Side-chain replacements in a nanobody against an Arm DNA-binding domain

The target is an Arm DNA-binding domain-containing protein from Enterobacteriaceae: MSRAMNKLSDTLLRKLHGKPAEKNTFYSDGGNLSVKYLTSGKLTWYFTYRAGTGRETRPERIKLGSYPDLSLKAAREKAAQCRTWLAD

The starting binder is a nanobody (VHH): QVKLEESGGGLVQAGGSLRLSCAASERTSRIFAMAWFRQAPGAEREFVAVILWINDDTYYADSVKGRFTISRDNAKVTVYLQMNNLKREDTAVYFCAVRVKMSGSLAASGYNYWGQGTQVTVSS

A model of the two together, with the target as the first chain:
């Protein structure tokens, strides 16, 4: 069975955007894509991957943009591009 | 193959400015990052600056922070290095490089394709 993807929705994002979070919180979409919901009410897209040298790897996180300037669809497209770069 | 063409090097007096350009021959979808490195005579090649294609994040060597700015033109698949307040120690051959693989490393070994270099000479 494949891992769950596309877990976020535009309905959820519209509900959260502009409303201060109690604490900075990450919501996963799957496919290494997540959105960080900030105490400021901002929503920021991140791609998470494992990086490192030798026998040590560490989680790394790269910012893709902010909702709504970067839509859910566009964030998913950027994450797909990132997954291509990881596969290489 | 990604082919890289640098331009903009030359002779400049200390305190002056130069703008380097590097054009890539391939589509942007294959490029994770483009960077500048430099090599002074008798020295190892050193990192100068990098821009990530996905988000335009930039990183600089400490020796050039505040003086050099890396930027890009997505339409032309071109990266630029604006070099201000140049010093004698900036004299080097400057190389453009492309990385096609994600990593946190700034090391030269992480870069897949290299230009032939453009000479920058800063006179006192």
């Amino acid at each position: 069975m494949s891992r769950a993807m596309n877990k976020l929705s535009d309905t959820l994002l519209r509900k959260l955007h502009g409303k201060p979070a109690e604490k900075n919180t990450f919501y996963s979409d799957g496919g290494n894509l997540s959105v960080k919901y900030l105490t400021s009410g901002k929503l920021t897209w991140y791609f998470t991957y494992r990086a490192g040298t030798g026998r040590e790897t560490r989680p790394e996180r790269i910012k893709l943009g902010s909702y709504p300037d970067l839509s859910l669809k566009a964030a998913r497209e950027k994450a797909a591009q990132c997954r291509t770069w990881l596969a290489d | 193959q990604v082919k890289l063409e640098e331009s903009g090097g030359g002779l400049v007096q200390a305190g002056g400015s130069l703008r380097l350009s590097c054009a890539a021959s391939e589509r942007t979808s294959r490029i994770f990052a483009m960077a500048w490195f430099r090599q002074a005579p008798g020295a190892e090649r050193e990192f100068v600056a990098v821009i990530l294609w996905i988000n335009d994040d930039t990183y600089y060597a400490d020796s050039v922070k505040g003086r050099f700015t890396i930027s890009r033109d997505n339409a032309k698949v071109t990266v630029y290095l604006q070099m201000n307040n140049l010093k004698r120690e900036d004299t080097a051959v400057y190389f453009c490089a492309v990385r096609v693989k994600m990593s946190g490393s700034l090391a030269a070994s992480g870069y897949n394709y290299w230009g032939q270099g453009t000479q920058v000479t800063v006179s006192s």

Residues are numbered sequentially along each chain, not by an antibody convention. The site on the target comprises strand residues F47, Y49 and E60 to L64, helical residues K78, Q81, C82, T84 and W85, and loop residues L86 and A87. All structures and outcomes here are computed, and none has been measured.

In the starting binder, the backbone of S29 in CDR1 hydrogen bonds to target Q81 and W85, while F32 rests against I62 and W85. In CDR2, I54 lies against target I62, K78, C82 and W85, with a backbone hydrogen bond to K78, and N55 bonds to the backbone of target K63. In CDR3, M102 meets target F47, Y49, C82, W85 and L86. Each variant carries replacements in the binder and is compared with the parent, the best design up to that point.

With T28->A and M102->I, the modelled interface improves, and this variant becomes the parent. Position 28 has no steady contact in either form. I102 keeps methionine's hydrophobic partners except C82, picks up target I62, and forms a main-chain hydrogen bond with W85. Nearby, binder G104 gains a backbone bond to target Y49, while binder I54 loses I62. The stiffer, branched isoleucine may seat CDR3 better, although the two replacements are not separated.

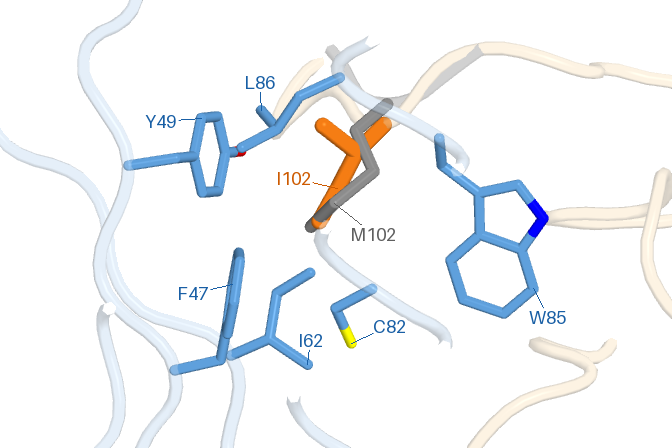
M102->I among target F47, Y49, I62, C82, W85 and L86, with the old side chain gray, the new one orange and the target's residues blue. The close-ups each come from a single predicted structure, whose polar contacts are dashed; the discussion ignores those that don't recur across predictions.

The pair S29->N and I54->W is far inferior by the score. No reliable binding pose emerges. In the parent, I54 fits among target L64, K78, Q81, C82 and W85, a space that may be too tight for an indole. Asparagine could also disturb the backbone bonds made at 29.

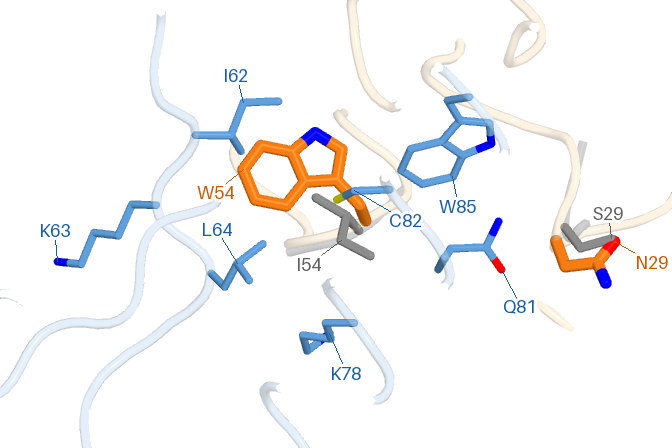
I54->W and S29->N laid onto the parent's pose, with target I62, K63, L64, K78, Q81, C82 and W85.

Combining S29->Y with I102->Y greatly reduces predicted binding. The model cannot place this binder with confidence. Both positions hydrogen bond to target W85 through the main chain, and a bulky ring at either might push the backbone out of reach.

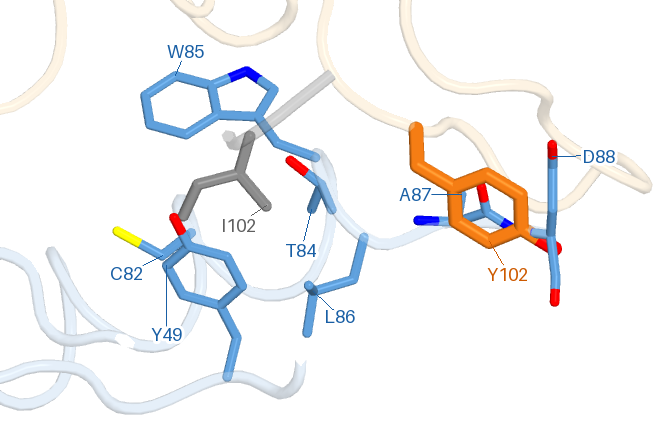
I102->Y laid onto the parent's pose, with target Y49, C82 and T84 to D88.

F32->L with S103->I is predicted to be strongly deleterious. The pose becomes uncertain. Leucine lacks the broad face that F32 presents to target I62 and W85, and isoleucine adds bulk in CDR3 where serine only brushed target Y49. Either could be responsible.

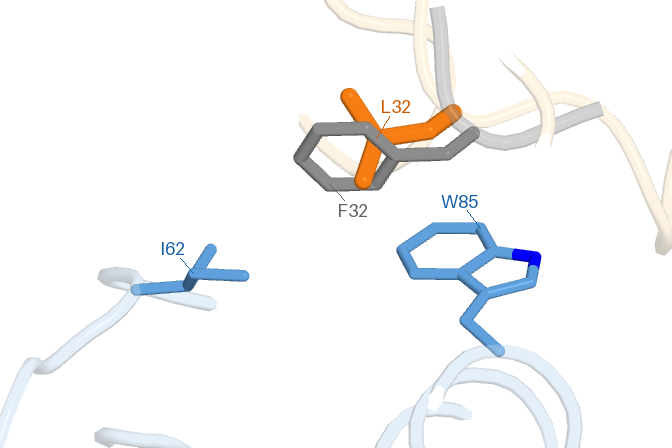
F32->L beside target I62 and W85.

After G104->S and Y111->F, predicted binding is essentially unchanged, so the parent stays. S104 keeps glycine's backbone bond to target Y49 and adds side-chain and backbone bonds to E60. CDR3 position 111 has no steady contact either way. Extra hydrogen bonds need not bring a net gain, perhaps because they displace bonds to water.

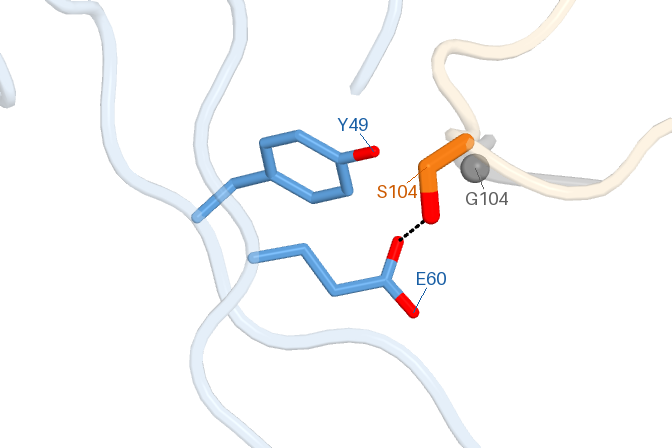
G104->S beside target Y49 and E60.

The variant with K101->R and G104->S comes out ahead in the prediction and is the new parent. S104 again bonds to target Y49 and E60. Lysine 101 grazed target W85 and A87, whereas arginine grazes W85 and the acidic D88. Since S104 brought no gain alongside F111, arginine plausibly contributes, though its contacts are light and it is not tested alone.

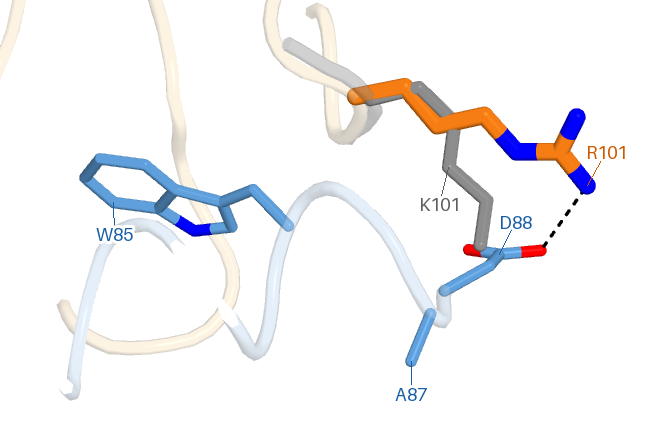
K101->R near target W85, A87 and D88.

With F32->H and R101->N, the modelled interface deteriorates sharply. No dependable pose remains. Histidine offers a smaller, more polar ring to target I62 and W85, and asparagine removes the positive charge near D88. Both are plausible costs.

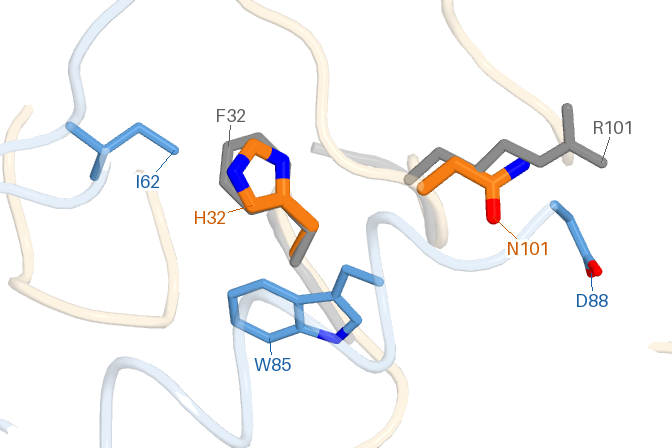
F32->H and R101->N with target I62, W85 and D88.

I31->W together with N55->M falls far behind in the prediction. The binder has no well-defined placement. Methionine cannot reproduce the hydrogen bond from N55 to the backbone of target K63, and tryptophan adds a large ring in CDR1 where isoleucine only skirted W85.

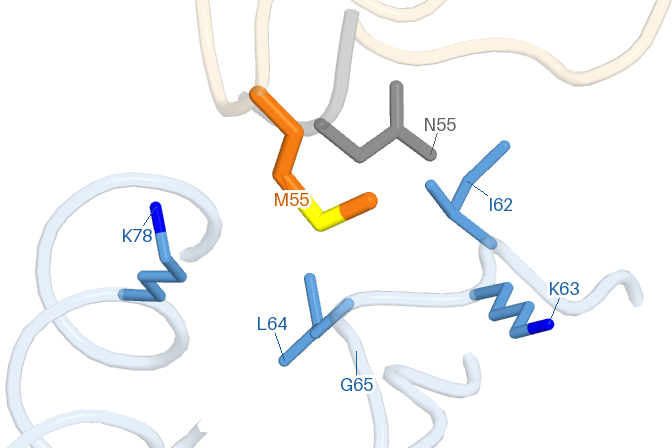
N55->M with target I62 to G65 and K78.

For W53->F and S104->R, predicted binding is improved, and both pass into the parent. Neither aromatic residue at CDR2 position 53 contacts the target steadily. R104 retains the backbone bond to target Y49 and trades serine's bond to E60 for packing along E60 and I62 and a bond to the backbone of R61. Arginine's long stem and hydrogen-bonding tip seem well matched to this strand, though F53 may help indirectly.

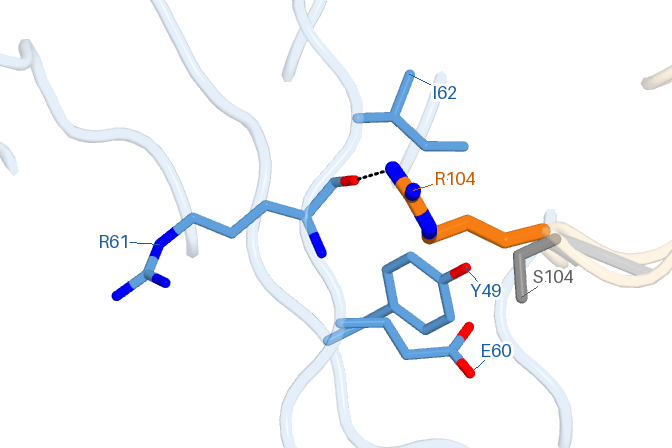
S104->R with target Y49, E60, R61 and I62.

The replacements I31->V and L106->K are predicted to be neutral and are not kept. Valine, like isoleucine, makes only glancing contact with target W85, and CDR3 position 106 has no steady partner before or after.

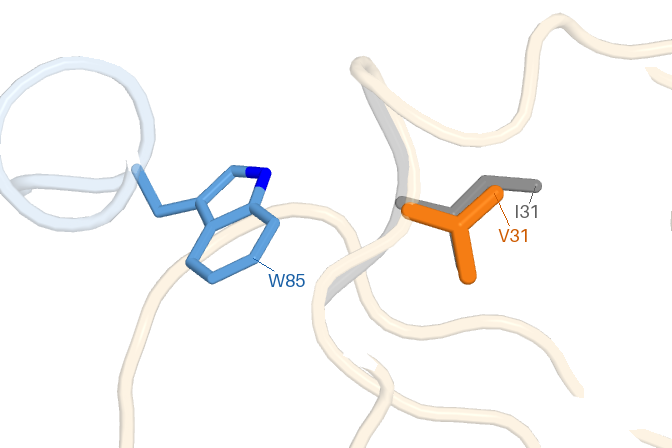
I31->V beside target W85.

A variant bearing R30->F and S103->T is inferior by the score. Position 30 in CDR1 still grazes target W85, and position 103 still grazes Y49, E60 and I62. These unchanged contacts do not explain the decline.

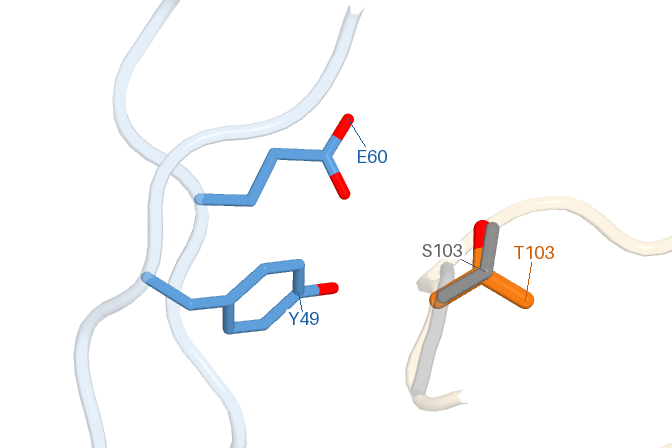
S103->T near target Y49 and E60.

Predicted binding drops steeply with I54->D and R101->I. A credible pose is no longer found. Aspartate would put a charge into the largely nonpolar surroundings of I54, a likely penalty even with target K78 nearby. Isoleucine meanwhile removes the charge at 101, which lay lightly against target W85, L86 and A87.

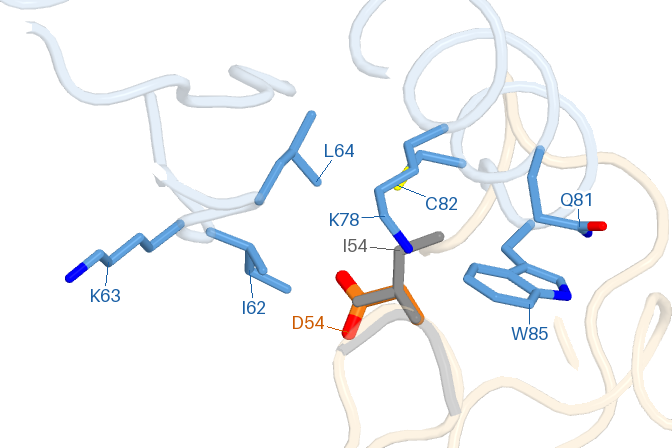
I54->D laid onto the parent's pose, with target I62, K63, L64, K78, Q81, C82 and W85.

V100->I with S103->G comes out about level, and the parent is retained. CDR3 position 100 keeps its faint contact with target W85. Glycine at 103 gives up a light touch on I62, and binder R104 loses its backbone bond to target Y49, so that bond appears dispensable here.

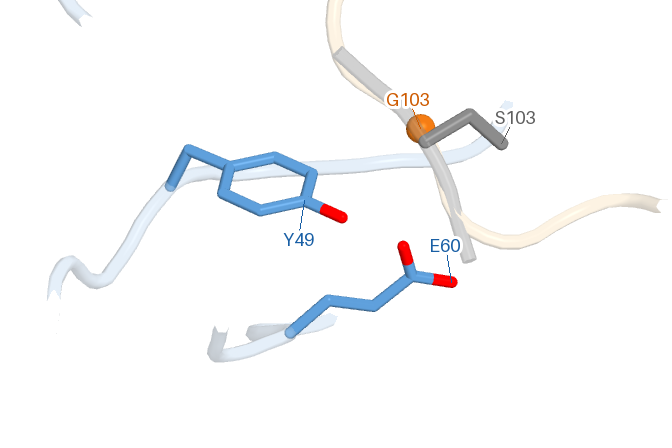
S103->G near target Y49 and E60.

The modelled interface deteriorates with I31->F and I54->V. Phenylalanine at 31 only brushes target W85, as isoleucine did. V54 keeps the backbone bond to K78 and the packing against K78, C82 and W85, but no longer reaches L64 or Q81. The shorter side chain probably underfills the space, although F31 may share the cost.

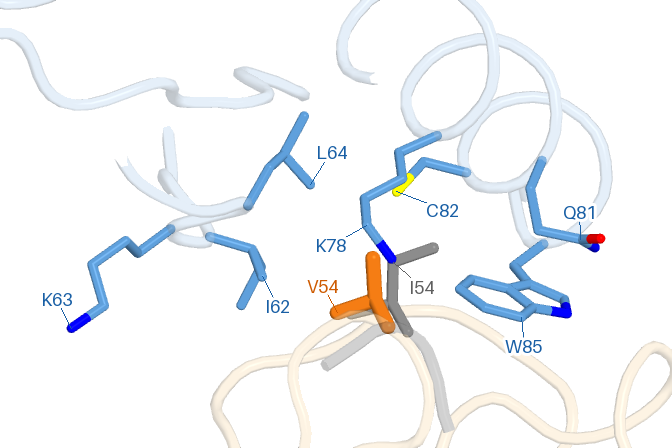
I54->V with target I62, K63, L64, K78, Q81, C82 and W85.

S29->Y and I102->Y, now made in the current parent, are again predicted to be highly deleterious. The pose is unresolved. Here I102 sits among target F47, Y49, I62, C82, W85 and L86, and the intervening replacements apparently do not make room for the pair of tyrosines.

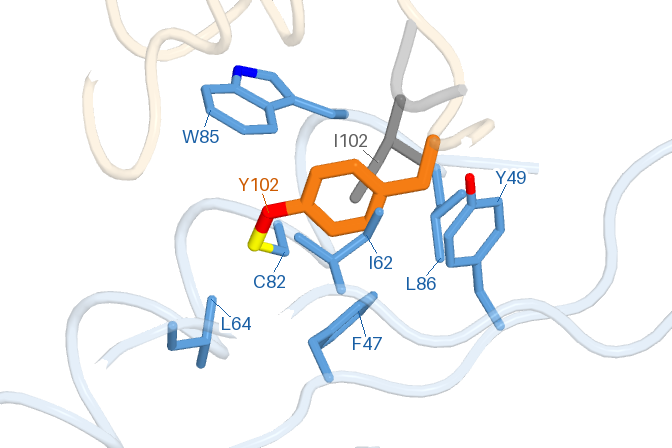
I102->Y with target F47, Y49, I62, L64, C82, W85 and L86.

The combination of S29->R and F32->L is much inferior by the score. It yields no trustworthy pose. A long, charged residue at 29 may upset the backbone bonds to target Q81 and W85, while leucine removes the ring that lay against W85. Both variants containing L32 fare badly, but each has a second replacement.

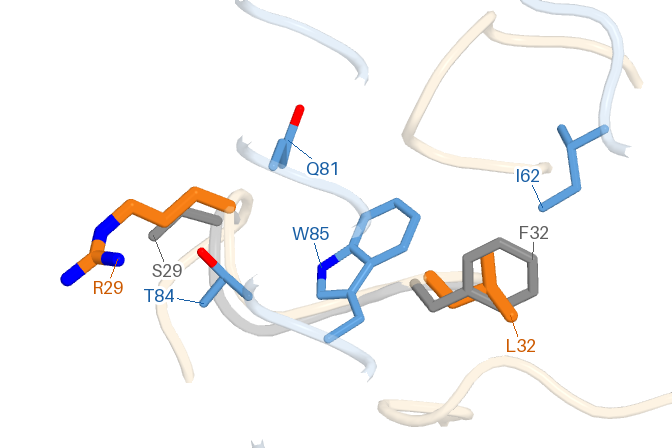
S29->R and F32->L with target I62, Q81, T84 and W85.

R101->F plus I102->K leaves predicted binding much reduced. The model settles on no convincing arrangement. Lysine would bring a charge into the hydrophobic cluster around target F47, W85 and L86, which is probably costly, and phenylalanine removes the charge from the peripheral position 101.

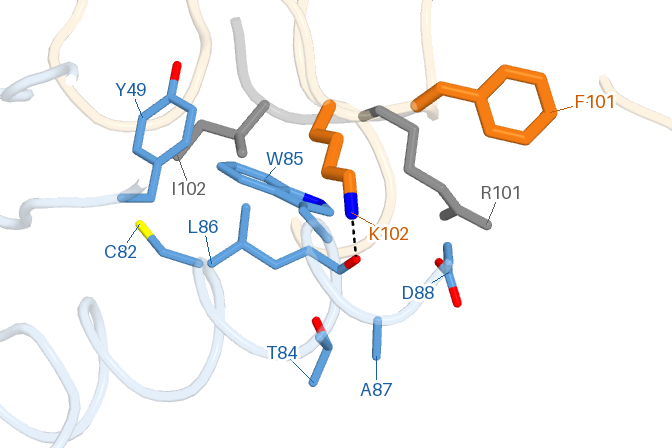
I102->K and R101->F with target Y49, C82 and T84 to D88.

With F32->Y and S103->L, the design comes out well behind in the prediction. Y32 still lies against target W85 and adds I62. L103, however, loses serine's light contacts with E60 and I62, and binder R104 loses its bonds to target Y49 and R61. Leucine may shift CDR3 off the strand, though a cost from tyrosine's hydroxyl is not excluded.

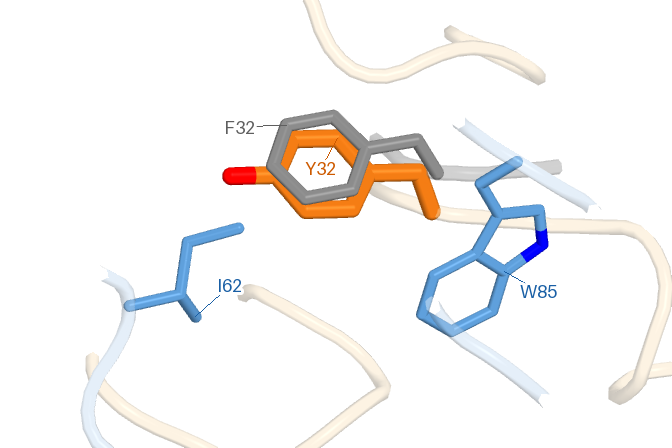
F32->Y beside target I62 and W85.

F53->W with S103->R makes the modelled interface deteriorate markedly. Position 53 remains without steady contact. R103 grazes only target Y49, and binder R104 loses its backbone bond to that residue. Earlier parents carried W53, so bulk at 103 is the likelier cause. The lost bond alone seems insufficient, since the G103 variant also lacks it.

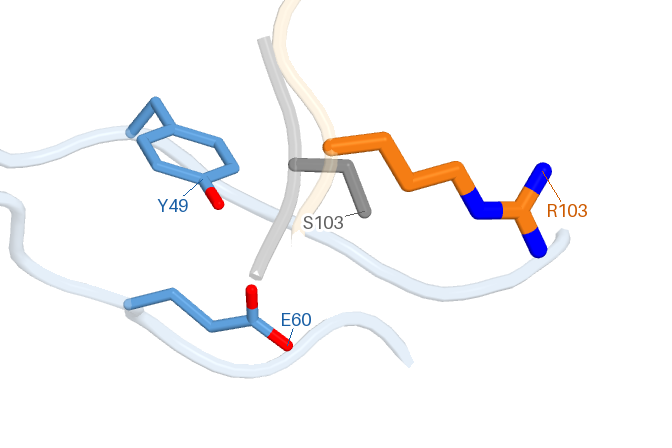
S103->R near target Y49 and E60.

The best design overall is the parent established by W53->F and S104->R. It differs from the start by T28->A, W53->F, K101->R, M102->I and G104->R, has a confidently modelled interface, and is far superior by the score.

Its sequence is: QVKLEESGGGLVQAGGSLRLSCAASERASRIFAMAWFRQAPGAEREFVAVILFINDDTYYADSVKGRFTISRDNAKVTVYLQMNNLKREDTAVYFCAVRVRISRSLAASGYNYWGQGTQVTVSS

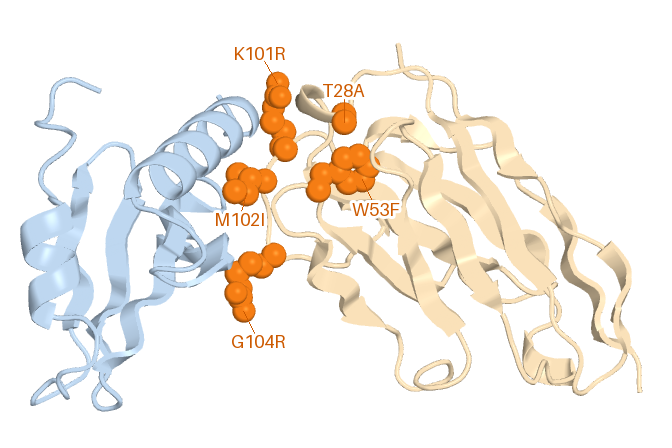
The whole final complex, with the target pale blue, the binder pale orange and the side chains that differ from the start as orange spheres.

Because the replacements come in pairs, preferences at single positions are inferences. The predictions favor a binder that surrounds target W85 with well-fitted hydrophobic side chains: phenylalanine at 32, isoleucine at 54 reaching L64 and the helix, and isoleucine at 102 against F47, Y49, I62 and L86. They also favor serine at 29, whose backbone bonds to target Q81 and W85, asparagine at 55 for the backbone of K63, and arginine at 104 along E60 to I62. At the rim, arginine suits 101 and a very small residue suits 103. The predictions disfavor charges or large rings at 54 and 102, shortening at 54, departures from phenylalanine at 32, and added bulk at 29, 31 or 103.